The target is a polyketide cyclase.

Target sequence: MTKKEIAESFLKIASAGKVREAYEKYVHADFIHHNTYYKGDRETLLKGMEENTQQFPNKKYETLRMLEDGDLVTVHGKVTLGNKIFGVIHIFRFENEKIAEEWEASQEMLKDSPNENSIF

Starting nanobody: QVQLQESGGGLVQAGGSLRLSCTTSGFTFSNSLISWFRQAPGEEREFVGEIFIGGGGTRYADSVKGRFTISRDNAKNTFYLQMNSLKTEDTAVYYCARKNIILIFGGHIAEYGPWGQGTQVTVSS

Folding the sequences together gives this model.
Amino acid sequence: MTKKEIAESFLKIASAGKVREAYEKYVHADFIHHNTYYKGDRETLLKGMEENTQQFPNKKYETLRMLEDGDLVTVHGKVTLGNKIFGVIHIFRFENEKIAEEWEASQEMLKDSPNENSIF
Amino acid sequence: QVQLQESGGGLVQAGGSLRLSCTTSGFTFSNSLISWFRQAPGEEREFVGEIFIGGGGTRYADSVKGRFTISRDNAKNTFYLQMNSLKTEDTAVYYCARKNIILIFGGHIAEYGPWGQGTQVTVSS
Repeated sequence: MTKKEIAESFLKIASAGKVREAYEKYVHADFIHHNTYYKGDRETLLKGMEENTQQFPNKKYETLRMLEDGDLVTVHGKVTLGNKIFGVIHIFRFENEKIAEEWEASQEMLKDSPNENSIF
Repeated sequence: QVQLQESGGGLVQAGGSLRLSCTTSGFTFSNSLISWFRQAPGEEREFVGEIFIGGGGTRYADSVKGRFTISRDNAKNTFYLQMNSLKTEDTAVYYCARKNIILIFGGHIAEYGPWGQGTQVTVSS
């Protein structure tokens, strides 16, 4: 599988609620992340994503754009969470065809935004 | 149901100390933070500090750094705000709140709630 294929598969499996399965398939044991509210280790974010799935079982993820540069893959996606919609960015760093590091950013789509192009 | 109750407020002389408590119930610690805020009359709520529940530590507003310390007692489901070297500017109603980190799958949002009812701290000169 290519790095883009792995990144997309990880996001699709995790968004379907199979978070631990996605981590077991695609994520390094020494994975680190940069979410400002969590300890930066693999298990802390994994458990947070499992709890989030229980809280929001109907969230949806759609892949829009993917970019690759060396061992980095950037994924641009759309998340629907109840009546809210977000544009989200993941950056994944790969080691040996596994996700070793992750960065994230997001912005909410506002109904009355002055931007006629939307956030997508 | 998540509930929070502040206690320990009162009247204290400048330079003195108080310890506030935030007792929680119905609260899981794995994906939530406890944040302390204060509100003086006629002002907006001001962030004081927070403790990260996932083992990440604490952070404080610049105005209280070095004087205030947040700690927890997991056995009692209680968080503490130790306030030392109090100043008259610290006079406010102090609130604790659950900060719920909602993962949006590639990002997050932070929502506060529930809030406690608040406890008055008055620092006299």

Every structure and binding outcome here was computed, with no measured affinity behind it.

## Round 1

We began with I102W+L103V+F105L+G107Y, in the nanobody's CDR3 (numbered sequentially along the chain), and this variant was predicted to be the weaker binder. Neither it nor the start could be placed reliably on the target, so contacts offered no explanation. The start remained our incumbent, the best design so far.

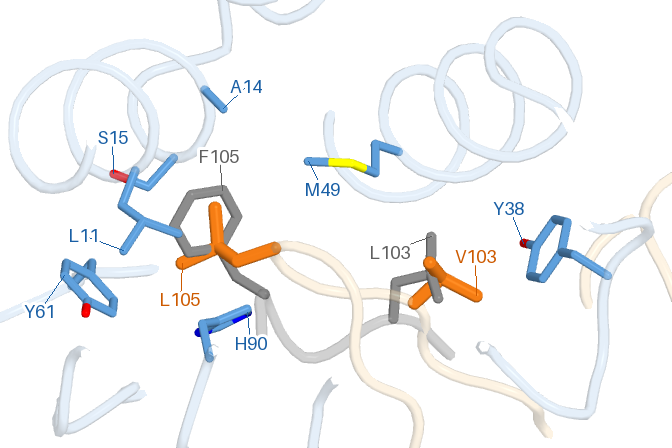
F105L and L103V near target L11, Y38, M49 and Y61, with old side chains gray, new ones orange and target residues blue. The close-ups each come from a single predicted structure, whose polar contacts are dashed; the text follows the consensus of the predictions, so the two can differ.

## Round 2

G107P, also in CDR3, was predicted to be detrimental to binding. Proline restricts a backbone that glycine leaves free, which may have mattered, although we had no dependable complex to inspect.

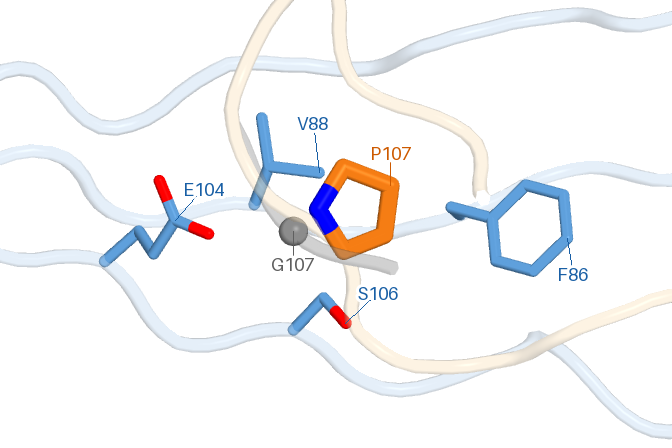
G107P with target F86, V88, E104 and S106.

## Round 3

With G106L+G107P+H108F+Y112I, modelled binding deteriorated. CDR3 lost two glycines and became more hydrophobic, but its placement stayed uncertain, and no one substitution could be blamed.

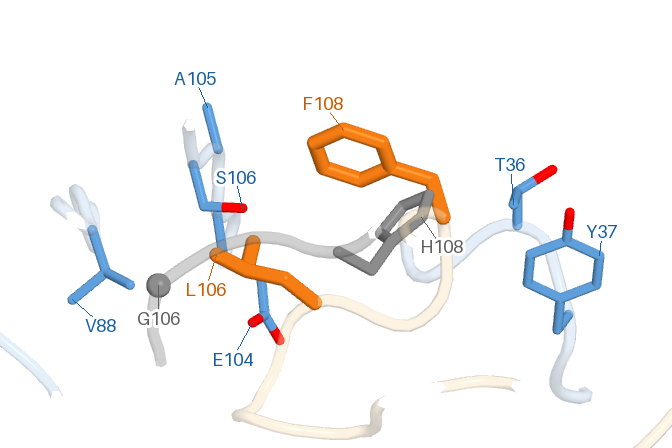
G106L and H108F near target Y37, V88 and E104, with the old binder laid onto the new pose.

## Round 4

When the binder carried G107R, its expected affinity fell. Again there were no trustworthy contacts. Still, flexible arginine and rigid proline had each now lost to glycine, suggesting that this position needed either small size or backbone freedom.

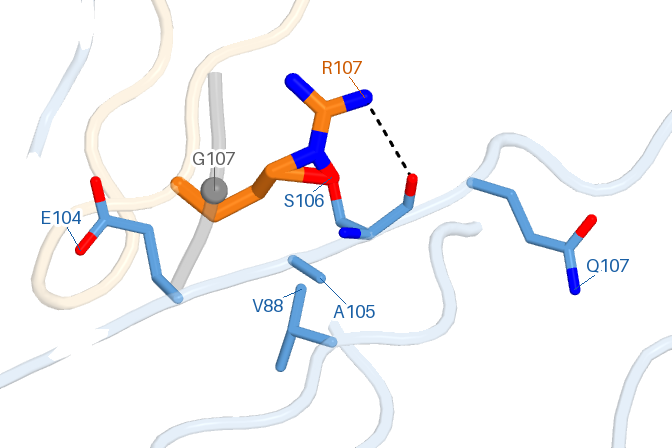
G107R with target V88, E104 and Q107.

## Round 5

Introduced together, G54S+L103N+I109P+E111D compromised the predicted affinity. Alongside the CDR2 change, the set replaced two large hydrophobic side chains in CDR3 and shortened an acidic one. Without a settled pose, the cause remained open.

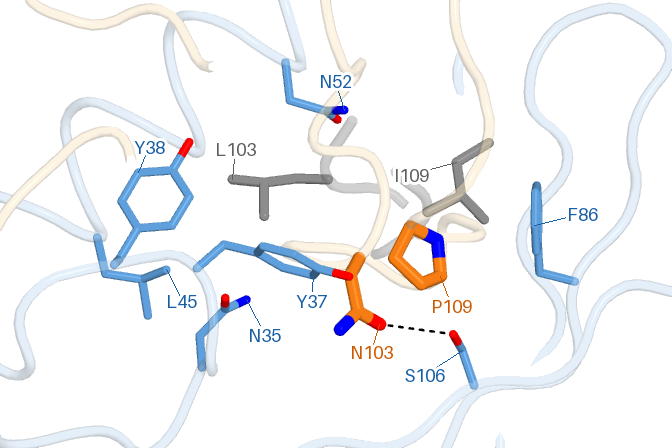
L103N and I109P with target Y37, Y38, N52 and F86.

## Round 6

With I101T, the nanobody was expected to bind worse. Threonine kept the branching at this CDR3 position but was smaller and more polar, so hydrophobic surface may have counted, though no reliable structure supported that reading. The start was still the incumbent.

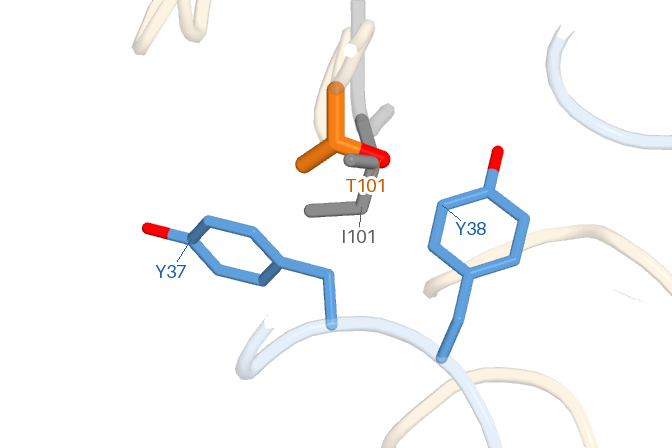
I101T beside target Y37 and Y38.

## Round 7

The N100Q variant, built from the start, was predicted to be the stronger binder. We now had a credible pose, in which Q100 of CDR3 formed a hydrogen bond with Q55 on a target helix. Glutamine carries the same amide as asparagine one carbon farther out, and that reach plausibly helped. N100Q was carried forward.

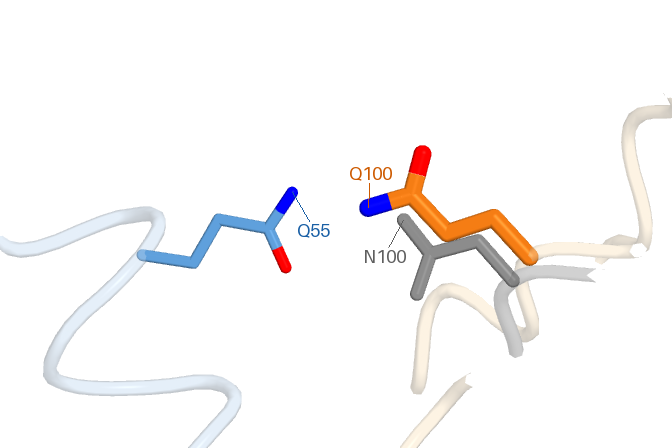
N100Q beside target Q55.

## Round 8

F52L+Q100N+G106L+H108F was predicted to be highly detrimental to binding. In the incumbent, binder F52 in CDR2 and H108 in CDR3 rested against target Y37, while H108 and the backbone of binder G106 hydrogen-bonded to target N35. The variant had no reliable placement. Phenylalanine cannot supply histidine's hydrogen bond, but the set also removed the glutamine that reached target Q55, so the causes could not be separated.

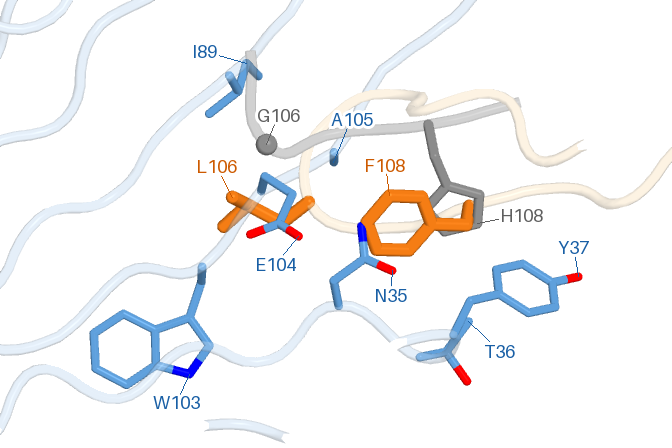
G106L and H108F near target N35, Y37 and E104, with the variant laid onto the earlier design's pose.

## Round 9

For I53P+G56S+Q100N+A110P, computed binding deteriorated sharply. The incumbent lay along a target loop, with binder I53 against Y38, binder A110 against Y37, and binder G56 just grazing K39. The variant's pose was uncertain. As in the previous round, asparagine had returned at position 100, making it a suspect without clearing the other substitutions.

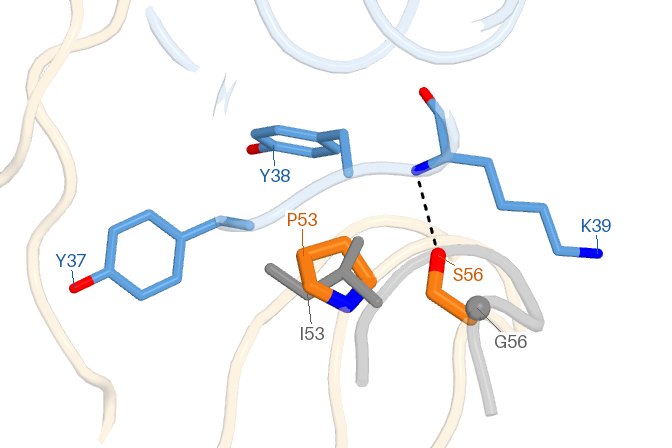
I53P and G56S with target Y37, Y38 and K39.

## Round 10

Once the binder carried E111D, its predicted affinity fell. E111 in CDR3 had formed a salt bridge with K84 on a target strand, and with aspartate the complex could no longer be modelled confidently. The charge was unchanged, so the shorter reach was probably the problem.

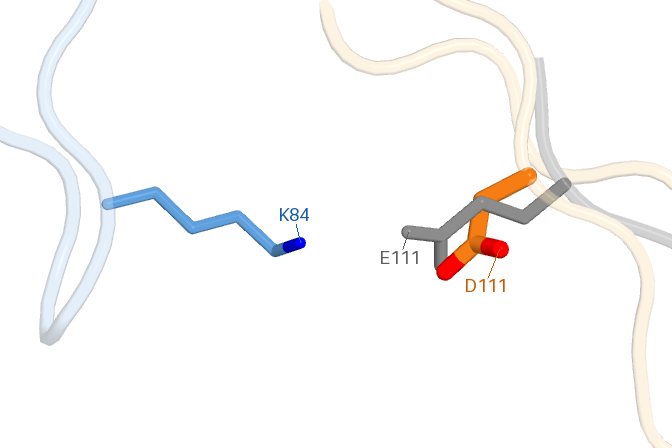
E111D beside target K84.

## Round 11

Introduced into CDR2, I53V lowered the modelled affinity. Isoleucine had leaned on target Y38, whereas valine, one carbon smaller, made no lasting contact. Binder L33 gained packing against target Y37, and binder H108 a backbone hydrogen bond to target S106, but these apparently did not make up the loss. The N100Q design remained the incumbent.

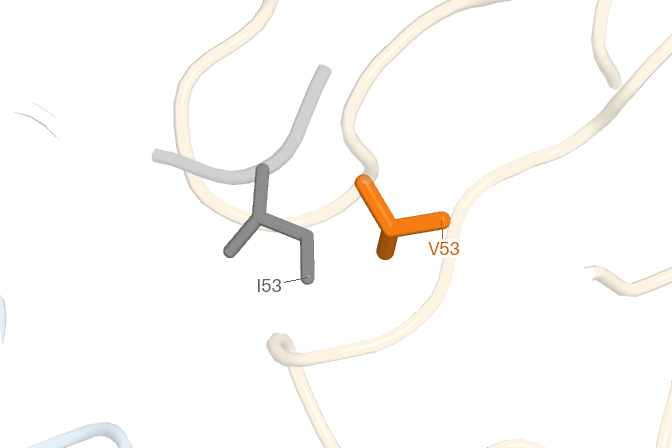
I53V, with the old binder laid onto the new pose and no target residue close enough to draw.

## Round 12

With G56S+G106Q+H108G+A110S, the nanobody was expected to bind better. Binder G106 had offered only a backbone hydrogen bond to target N35. Glutamine kept it, added another to target E104, nestled among target F10, L45, M49 and E102, and hydrogen-bonded to target Y23 and H90. A hydrocarbon stem with a polar tip seemed well suited to this partly greasy, partly polar site.

Meanwhile, binder G108 gave up histidine's hydrogen bond to target N35 and only brushed target Y37. Binder S56 sat more firmly against target K39, and binder S110 kept alanine's contact with target Y37. Binder F105 gained packing with target L11 and moved its backbone hydrogen bond from target H90 to E104.

Q106 showed the richest new contacts, but it was never tested alone, so the credit belonged to the set. All four substitutions joined N100Q in the incumbent.

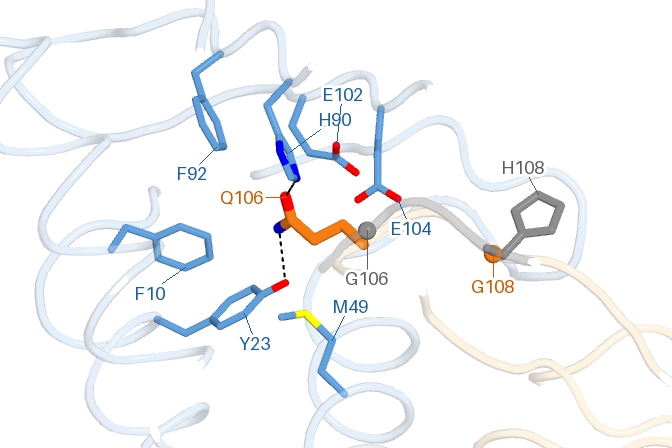
G106Q and H108G with target F10, Y23, M49, H90 and E104.

## Round 13

Built from that new incumbent, the I102E variant was predicted to be a far weaker binder. I102 in CDR3 had lain against target F56, and with glutamate no dependable pose emerged. A carboxylate is costly to strip of water, and a phenyl ring probably offered little in return.

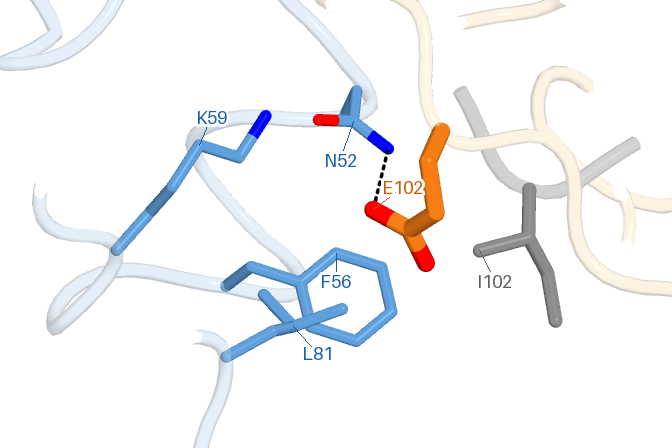
I102E with target N52, F56, K59 and L81.

## Round 14

N31K+I53K+Q100S+I102H was computed to be severely detrimental to binding. Binder N31 in CDR1 and Q100 had only skimmed the target, but binder I53 and I102 had packed against target Y38 and F56, respectively. The variant could not be placed with confidence. Putting charged or polar groups at both hydrophobic contacts was a plausible cause, though neither change was isolated.

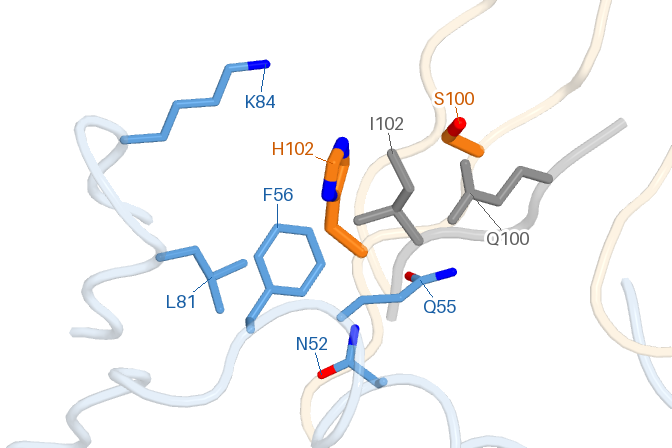
I102H and Q100S with target N52, Q55, F56 and L81.

## Round 15

With I53P alone, predicted binding improved. Proline preserved the contact with target Y38 that valine had lost. Binder F52 gained packing against target Y37, while binder L103 let go of target Y38. Proline's ring often sits well against aromatic side chains, and it may also have steadied CDR2. The substitution was kept, even though it had been part of a losing set, on a different incumbent, in round 9.

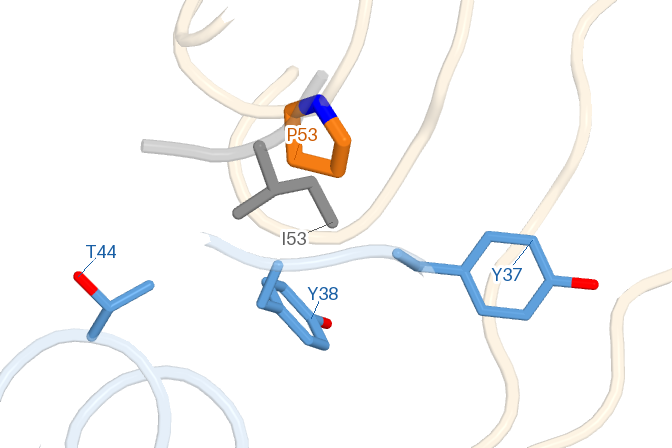
I53P with target Y37, Y38 and T44.

## What the predictions favored

The best design overall carried I53P+G56S+N100Q+G106Q+H108G+A110S. Its predicted binding was far better than that of the start, and its interface was modelled with moderate confidence.

Final sequence: QVQLQESGGGLVQAGGSLRLSCTTSGFTFSNSLISWFRQAPGEEREFVGEIFPGGSGTRYADSVKGRFTISRDNAKNTFYLQMNSLKTEDTAVYYCARKQIILIFQGGISEYGPWGQGTQVTVSS

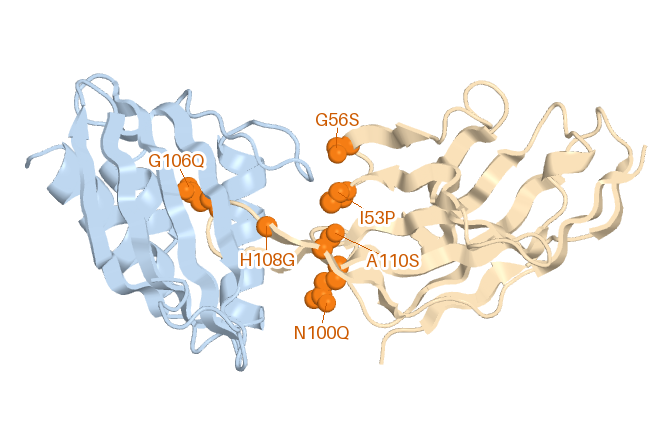
The whole final complex, with the target pale blue, the binder pale orange and side chains that differ from the start as orange spheres.

So what did this target want? The predictions favored a hydrophobic CDR3 stretch followed by a polar anchor. Binder I101 met target Y37 and Y38, and binder I102 met target F56. Binder L103 and F105 lay against the target's helices, including M49, while binder I104 and I109 covered target F86. Glutamine at 106 combined packing with hydrogen bonds to target Y23 and H90, and the backbone of glycine at 107 bonded to target E104.

Around that core, the favored design set binder F52 and S110 against target Y37 and proline at 53 against target Y38. Binder S30 and N31 hydrogen-bonded to target E51 and Y38, respectively. Longer side chains were preferred at 111, where glutamate reached target K84, and at 100, although that glutamine's early bond to target Q55 did not persist.

The predictions argued against replacing the glycine at 107, making 101 polar, putting a negative charge at 102, or trimming 53 to valine or 111 to aspartate.